User: A loop lysine stands out at this site on the phage replisome organizer protein from Lactococcus lactis, lying against a tryptophan and a histidine of an antibody Fv.

Target: MRGDKRREEERREDKKREEETENLFDNYFQIFSEFTKGIKPQPRIDAMHEFAELSPEQRSEAITGAKNYILWYQNSGNDIKFSKNAAVFLKDMIFIDYQEIPEEQSGYDPELGF

Starting Fv: VH: QVQLQHSGGGLEQPGGSLRISCAASGFTFSNQWMSWVRQAPGKGLQWVSTIYTGSGVTHYADSVRGRFTVSRDTSKNMVYLQMNSLRVEDTALYYCVKGLLFPQFWGQGTLVTVSS VL: DIQMTQSPATLSVSPGETVTLSCRASQSVSNSVAWYRHKAGQAPMILVSGLFNRVSGAPARFSGSGYGTEFTLTITSLQSEDFAVYYCLQTSGDPYTFGQGTKVEVK

This is the structural model for those sequences.
């Protein structure tokens, strides 16, 4: 009786953790897939495996890094087909270098007015 | 700094054609996502079409697919929207927009009016 | 198409008030939602984005929250320039779609 209730509670917590990880991965992956849609495919399965290998802290850093990398890349003028894909970005730990919001050269800045 | 300058708006009859243009400056025009967004009188915003200036990959809203063609000229830093088979419901202020995922930079728009 | 439904349609308030605007998606868009302020005669201005966090230079009084199908924009201490129409935009699905707008007007 008590062991059955505890086992069911553990199963619920595992399912909750899996759903949270899947939601975080979808957030991460969409940043890349929308940026490159119609230009280059993104390796979803490989990226999912790499993301699952990350610690919870690293998963948060990966999402932050992906956002900053894509913003930087978009402003660089480089051809999108040469951007890092979602799996390589994780495998090579590239997100570590992109934890700060990139400086906007021609972005919106109401204080400067240009 | 990013500047998007519109031209080519005006009045047309249903079934007619019109091309509107957007001149870009203040950024490297090649390898950019550029979009058209419109607002009909008294209505909200509607996404119309998107083009990647590098390869020319395009995307269209269903309401304009087959009638409108988005294009670019990288030598002149221009984005165009060729609007064919115009309908009264195409009447709108058309914005040229730079950026994918969340368009950040908008031109001031050009008015296209379709009426008999 | 993913439908974005905003509420309320119109909100009458006084300067200095705090307001919350809502946006509902017809299917999950995860956090791929942005909010725009559109003042008459001007181009829309992006305020907040779930994919790029707070947009650099957007006033701090704007904050967004939500995931999946339910999203809110909160405006603290309304300023005179905040009496405008507000739009949510989803960029999760093709085509990208805006909500129909919420008009914030002076009481």
């Amino acid at each position: 009786m008590r062991g059955d209730k505890r086992r069911e509670e553990e199963r619920r917590e595992d399912k909750k953790r899996e759903e949270e990880t899947e939601n975080l991965f979808d957030n991460y992956f969409q940043i890349f897939s929308e940026f490159t849609k119609g230009i280059k495919p993104q390796p979803r399965i490989d990226a999912m495996h790499e993301f699952a290998e990350l610690s919870p802290e690293q998963r948060s850093e990966a999402i932050t890094g992906a956002k900053n990398y894509i913003l930087w890349y978009q402003n660089s003028g480089n051809d999108i087909k040469f951007s890092k894909n979602a799996a390589v970005f994780l495998k090579d730990m590239i997100f570590i270098d992109y934890q700060e919001i990139p400086e906007e050269q021609s972005g919106y800045d109401p204080e400067l007015g240009f | 700094q990013v500047q998007l300058q519109h031209s080519g708006g005006g009045l047309e009859q249903p079934g007619g054609s019109l091309r509107i243009s957007c001149a870009a400056s203040g950024f490297t025009f090649s390898n950019q996502w550029m979009s058209w967004v419109r607002q009909a009188p008294g209505k909200g915003l509607q996404w119309v079409s998107t083009i990647y200036t590098g390869s020319g990959v395009t995307h269209y809203a269903d309401s304009v697919r087959g009638r409108f063609t988005v294009s670019r000229d990288t030598s002149k830093n221009m984005v165009y929207l060729q609007m064919n088979s115009l309908r009264v419901e195409d009447t709108a202020l058309y914005y040229c927009v730079k950026g994918l995922l969340f368009p950040q930079f908008w031109g001031q728009g050009t008015l296209v009016t379709v009426s008999s | 198409d993913i439908q974005m439904t905003q509420s309320p349609a119109t909100l009458s308030v006084s300067p200095g008030e705090t307001v919350t605007l809502s946006c509902r998606a017809s299917q999950s868009v995860s956090n791929s939602v942005a909010w725009y302020r559109h003042k008459a005669g001007q181009a829309p201005m992006i305020l907040v984005s779930g994919l790029f966090n707070r947009v650099s230079g957007a006033p701090a009084r704007f904050s967004g929250s939500g995931y999946g199908t339910e999203f809110t924009l909160t405006i603290t201490s309304l300023q005179s320039e905040d009496f405008a129409v507000y739009y949510c935009l989803q960029t999760s699905g093709d085509p990208y779609t805006f909500g129909q707008g919420t008009k914030v007007e002076v009481k």

How should I read the outcomes?

Expert: Every structure and outcome comes from a prediction model, and no binding has been measured. HC and LC mark the antibody's heavy and light chains, each numbered sequentially. The baseline is the best design so far.

User: HC Phe27 has no steady target contact, while HC Tyr52 rests against target Ile39 and Ile80, hydrogen-bonding to Asp79 and the Ile80 backbone. Is binding lost with HC F27K and HC Y52S?

Expert: Yes, predicted binding declines sharply, so the starting Fv remains the baseline. No reliable complex emerges. Serine is probably too short to replace the tyrosine, though losing HC Phe27 could also unsettle its loop.

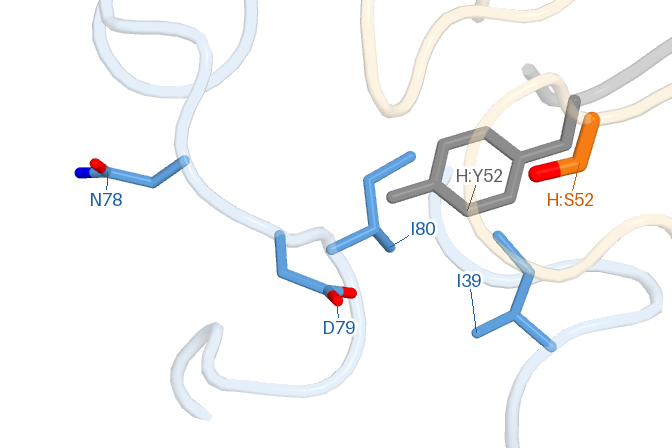
HC Y52S beside target Ile39, Asp79 and Ile80, with the old side chain gray, the new one orange and target residues blue. Throughout, dashed lines are the polar contacts of just the one model drawn; the description keeps to bonds found in a majority of the models.

User: HC Asn31 hydrogen-bonds to the target's Gly77 backbone and touches Asn78 and Asp79; HC Phe105 meets target Tyr108. Would HC N31R with HC F105V strengthen the grip?

Expert: No, the modelled grip is much weaker, and the placement uncertain. Arginine may crowd the target loop, while valine gives up aromatic surface.

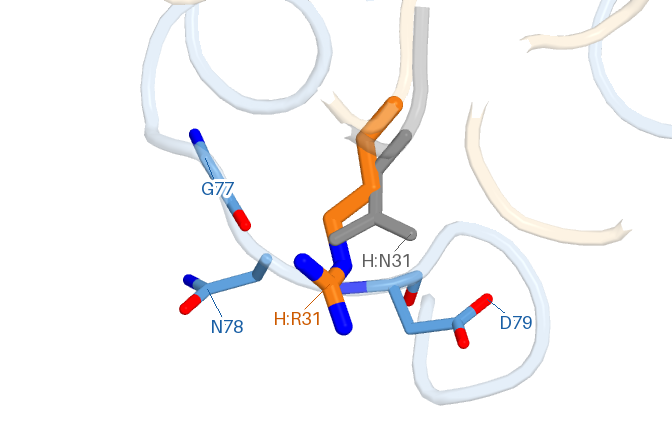
HC N31R beside target Gly77, Asn78 and Asp79.

User: LC Ser92 grazes target Gln30, and LC Tyr96 hydrogen-bonds to target Glu34. Would LC S92H and LC Y96N be worth keeping?

Expert: No, predicted binding declines. Histidine packs against and hydrogen-bonds to target Gln30, but asparagine only brushes Lys37. Losing the Glu34 bond may outweigh the gain.

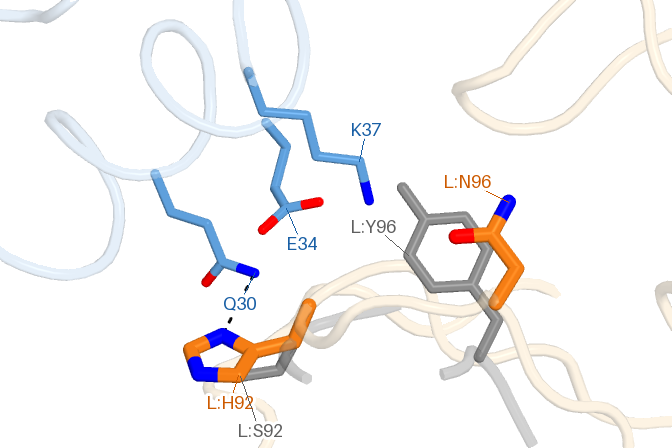
LC S92H and LC Y96N near target Gln30, Glu34 and Lys37.

User: HC Gln32 hydrogen-bonds to the target's Gln74 backbone; LC Phe52 lies against target Lys67 and Leu71. Do HC Q32R and LC F52W push affinity up or down?

Expert: Far down, by prediction, with no dependable pose. Both replacements are larger and may not fit.

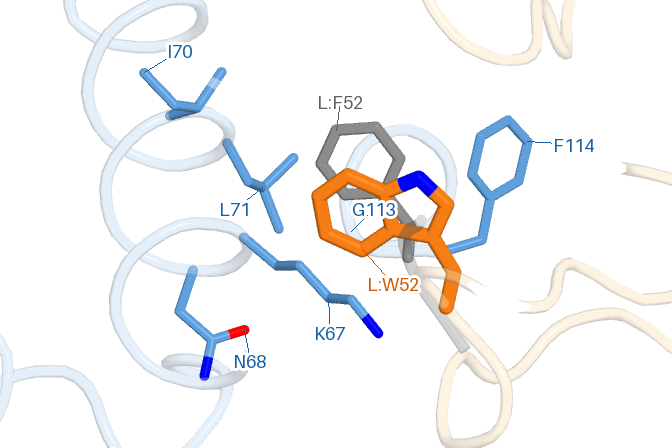
LC F52W near target Lys67 and Leu71.

User: Is binding preserved with LC F52I and LC Y96D, which replace the rings contacting target Lys67, Leu71 and Glu34?

Expert: No, computed binding is greatly reduced, and the interface is unresolved. Aspartate would plausibly repel target Glu34, and isoleucine may pack less well than a flat ring.

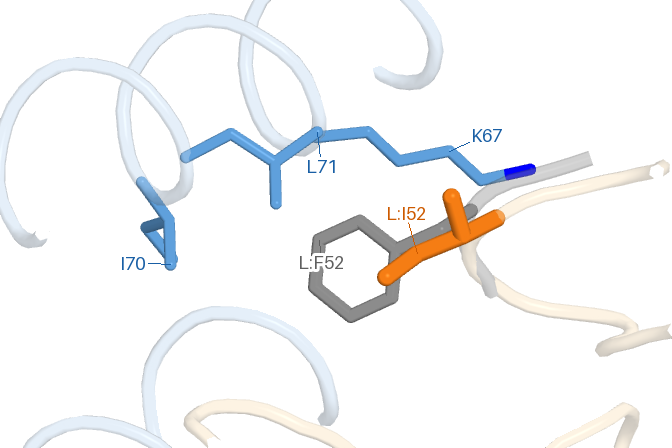
LC F52I beside target Lys67, Ile70 and Leu71.

User: HC His59 touches target Lys37; HC Leu100 touches target Glu34, and its backbone hydrogen-bonds to Gln74. Is HC H59D with HC L100W harmful or helpful?

Expert: Harmful, the model suggests. Tryptophan reaches target Ile31, Glu34, Phe35 and Ile70, and LC Asp94 gains a salt bridge to target Lys37. However, the backbone bond disappears and HC Asp59 makes no steady contact, perhaps costing more than the packing returns.

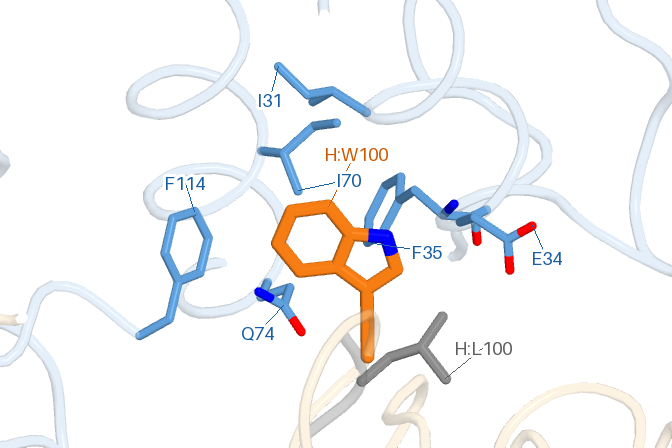
HC L100W among target Ile31, Glu34, Phe35, Ile70 and Gln74.

User: The LC Leu51 backbone hydrogen-bonds to target Lys67, as LC Tyr96 does to target Glu34. Is binding lost with LC L51S and LC Y96F?

Expert: Yes, expected binding falls steeply, without a trustworthy pose. Phenylalanine lacks the hydroxyl for the Glu34 bond, although the serine may contribute too.

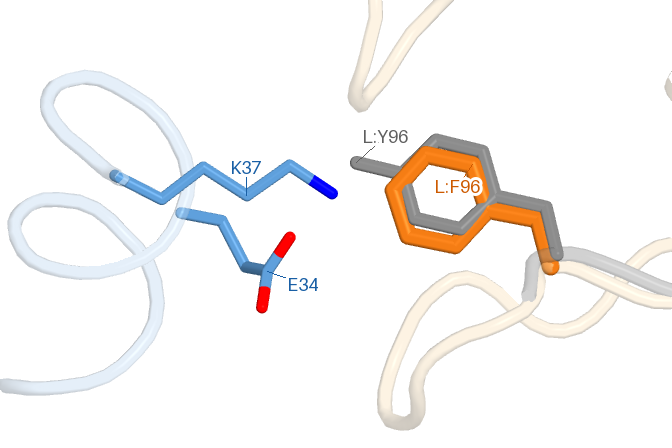
LC Y96F, overlaid on the baseline pose, near target Glu34 and Lys37.

User: HC Tyr52 hydrogen-bonds to target Asp79 and Ile80, and HC Ser55 skims target Ile39. Would HC Y52F with HC S55E tighten the grip?

Expert: No, the predicted grip weakens greatly, and the docking is unclear. Keeping the ring without its hydroxyl may be insufficient, or glutamate may be unwelcome near target Asp79.

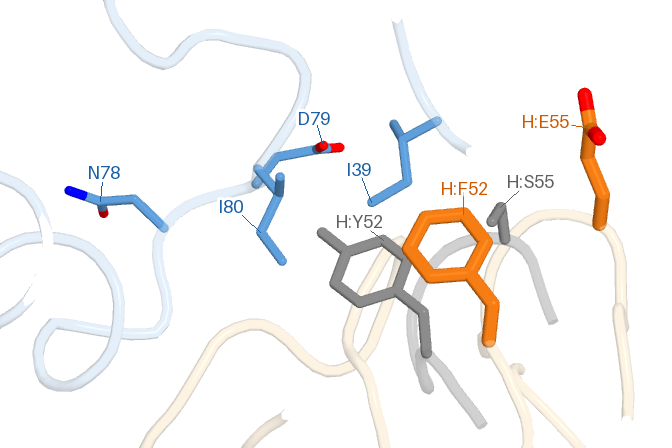
HC Y52F and HC S55E beside target Ile39, Asp79 and Ile80.

User: HC Ser55 and HC Lys98 only brush target Ile39 and Asn75, respectively. If HC S55N and HC K98A were adopted, would they be worth keeping?

Expert: No, modelled binding drops heavily, with no settled arrangement. Such faint contacts don't explain the loss.

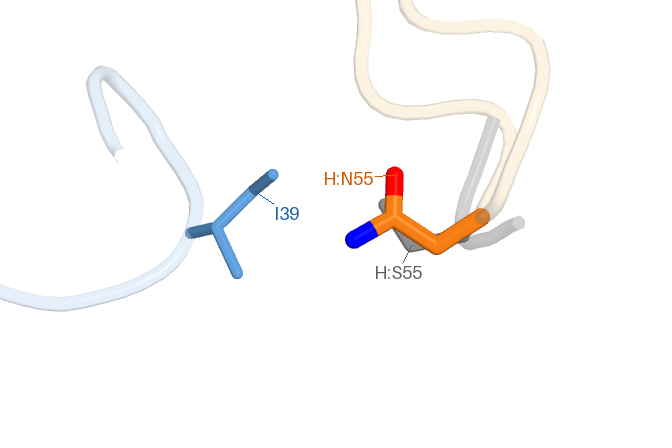
HC S55N beside target Ile39.

User: HC Gln104 grazes target Leu71 and Glu104, and LC Asn53 has no stable target contact. I'd welcome your opinion on which way HC Q104Y with LC N53S moves affinity.

Expert: Down substantially, in the model. The complex is too uncertain to interpret, and the old contacts offer no clear cause.

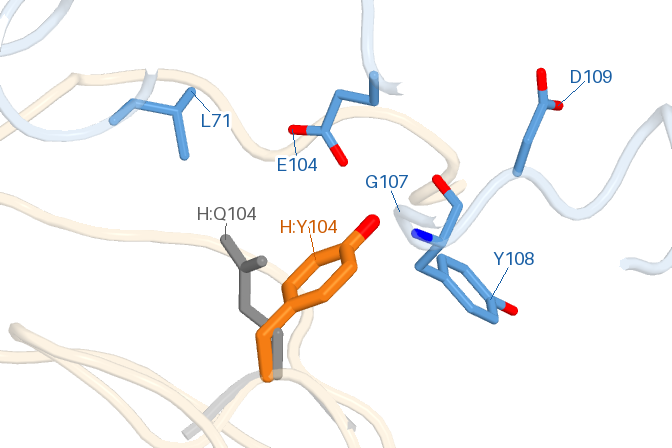
HC Q104Y, overlaid on the baseline pose, near target Leu71, Glu104 and Tyr108.

User: HC S55V and HC K98Q revisit the faint contacts with target Ile39 and Asn75. Is binding preserved?

Expert: No, it's predicted to be reduced. The pose shifts: valine grazes target Asp79, glutamine finds no steady partner, and HC Gln104 meets target Tyr108. Since both designs changing this pair suffer, one of the original residues may support loop shape.

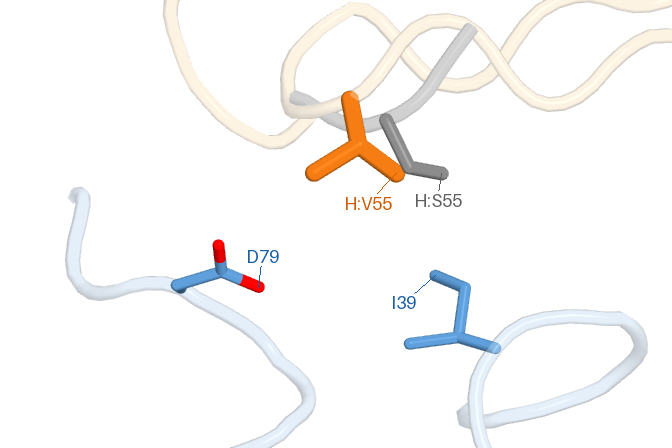
HC S55V near target Ile39 and Asp79.

User: HC Trp33 hydrogen-bonds to the target's Phe35 backbone and nestles among Lys37, Ile39 and Ile80; the LC Leu51 backbone bonds to target Lys67. Is HC W33Q with LC L51Y harmful or helpful?

Expert: Very harmful, by prediction, leaving no convincing complex. Glutamine probably cannot replace the broad indole surface, though the tyrosine's share is unknown.

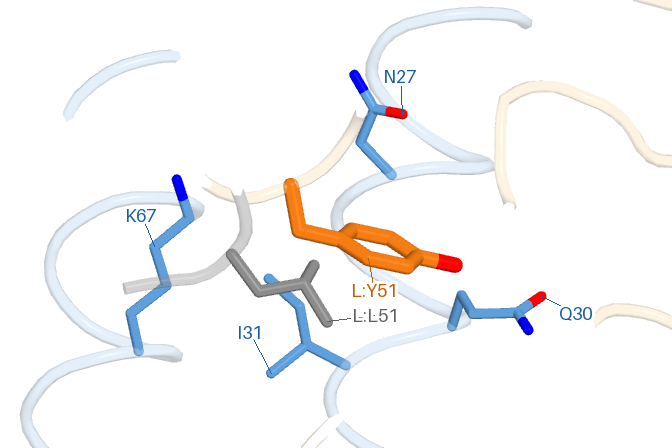
LC L51Y near target Asn27, Gln30, Ile31 and Lys67.

User: HC Val57 sits against target Gly38, and LC Asn31 hydrogen-bonds to target Asn27. Is binding lost with HC V57D and LC N31Q?

Expert: Yes, computed binding declines severely, so the starting Fv is still the baseline. The new contacts are unreliable, but burying a charge against glycine could be costly, and the longer amide might misalign.

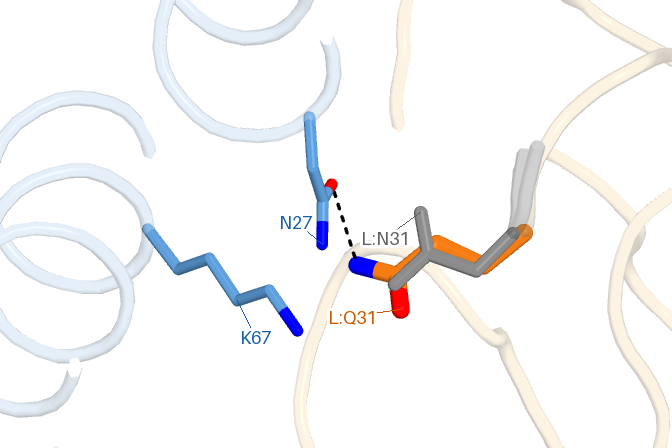
LC N31Q near target Asn27 and Lys67.

User: HC Phe102 lacks a steady target contact, and LC Ser92 just reaches target Gln30. Would HC F102L with LC S92F strengthen the grip?

Expert: Yes, predicted binding strengthens, and this becomes the baseline. LC Phe92 lies against target Gln30, while HC Leu102 brushes target Leu71. Target Lys37 gains packing from HC Leu100 and a salt bridge from LC Asp94. The ring plausibly covers the glutamine better than serine, but neither change can take sole credit.

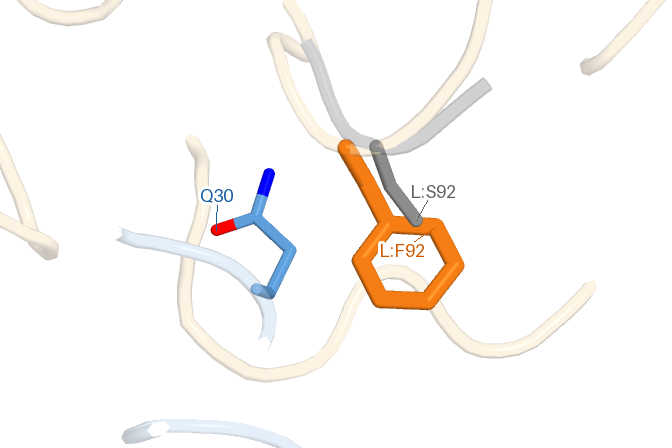
LC S92F beside target Gln30.

User: LC Ser30 skims target Asn27, and LC Phe92 now covers target Gln30. Do LC S30I and LC F92Y push affinity up or down?

Expert: Up, in the model, and both join the baseline. Isoleucine packs against target Asp26 and Gln30. Tyrosine keeps the ring contact and hydrogen-bonds to Gln30 through its backbone, rather than its new hydroxyl. Together they seem to fit this helix more closely.

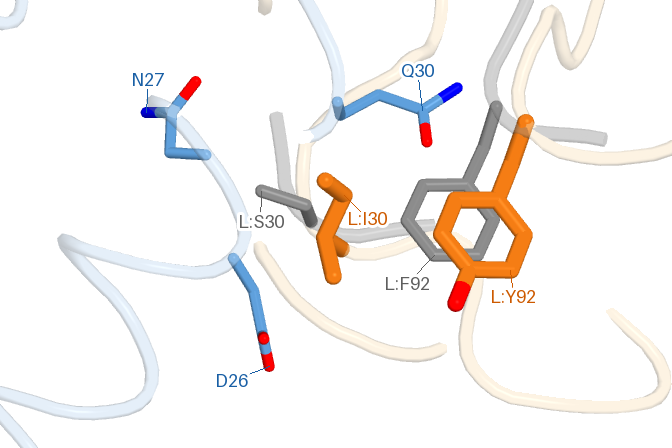
LC S30I and LC F92Y beside target Asp26, Asn27 and Gln30.

User: HC Val57 touches target Gly38, while LC Tyr96 both packs against and hydrogen-bonds to target Glu34. Is binding preserved with HC V57S and LC Y96F?

Expert: No, expected binding is far lower, so the baseline stands. Phenylalanine retains the packing but loses the bond, and serine only grazes target Lys37 and Gly38. Every design replacing LC Tyr96 fares worse, suggesting its hydroxyl matters, though each includes a second change.

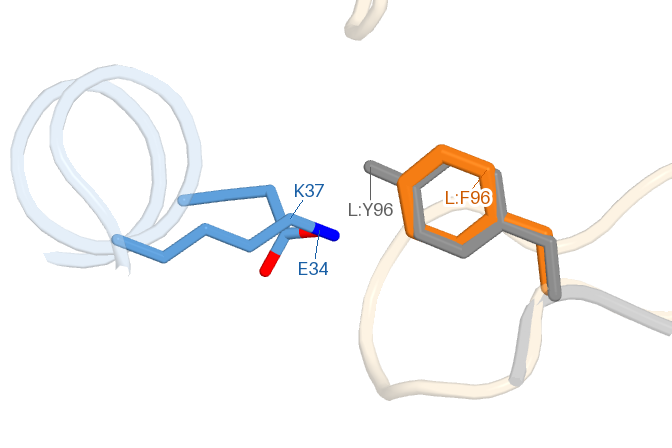
LC Y96F beside target Glu34 and Lys37.

User: Which design comes out best?

Expert: The one carrying HC F102L, LC S30I and LC S92Y. It is predicted to bind far better than the start, with a confidently modelled interface.

Final Fv: VH: QVQLQHSGGGLEQPGGSLRISCAASGFTFSNQWMSWVRQAPGKGLQWVSTIYTGSGVTHYADSVRGRFTVSRDTSKNMVYLQMNSLRVEDTALYYCVKGLLLPQFWGQGTLVTVSS VL: DIQMTQSPATLSVSPGETVTLSCRASQSVINSVAWYRHKAGQAPMILVSGLFNRVSGAPARFSGSGYGTEFTLTITSLQSEDFAVYYCLQTYGDPYTFGQGTKVEVK

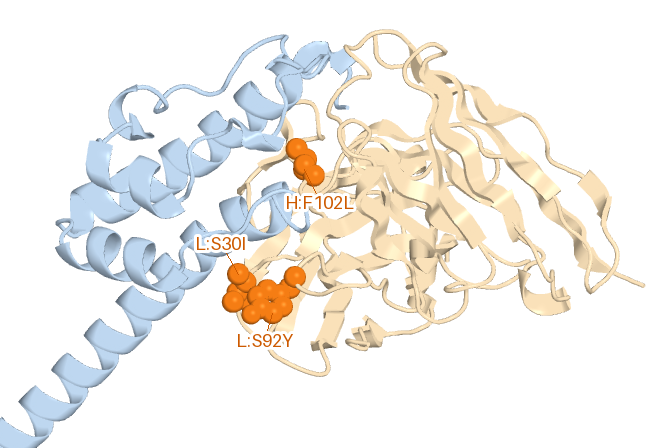
The final complex, with the target pale blue, the binder pale orange and side chains differing from the start as orange spheres.

User: What does this target want from a binder?

Expert: The predictions favor aromatics that also hydrogen-bond: HC Trp33 and HC Tyr52 against target Ile39 and Ile80, and LC Tyr96 at target Glu34. Around target Gln30, they favor a ring at LC 92 and a branched hydrophobe at LC 30, in designs that also carry HC Leu102.

They also favor keeping the amides of HC Asn31 and HC Gln32 on the target backbone, HC Val57 against target Gly38, LC Phe52 against target Lys67 and Leu71, and acidic LC Asp94 beside target Lys37.

They disfavor removing the original tyrosine hydroxyls, adding acids at HC 55, 57 or 59, and enlarging residues that already pack well. Even the lightly contacting pair HC Ser55 and HC Lys98 seems best retained. Because the changes come in pairs, each single-position preference remains an inference.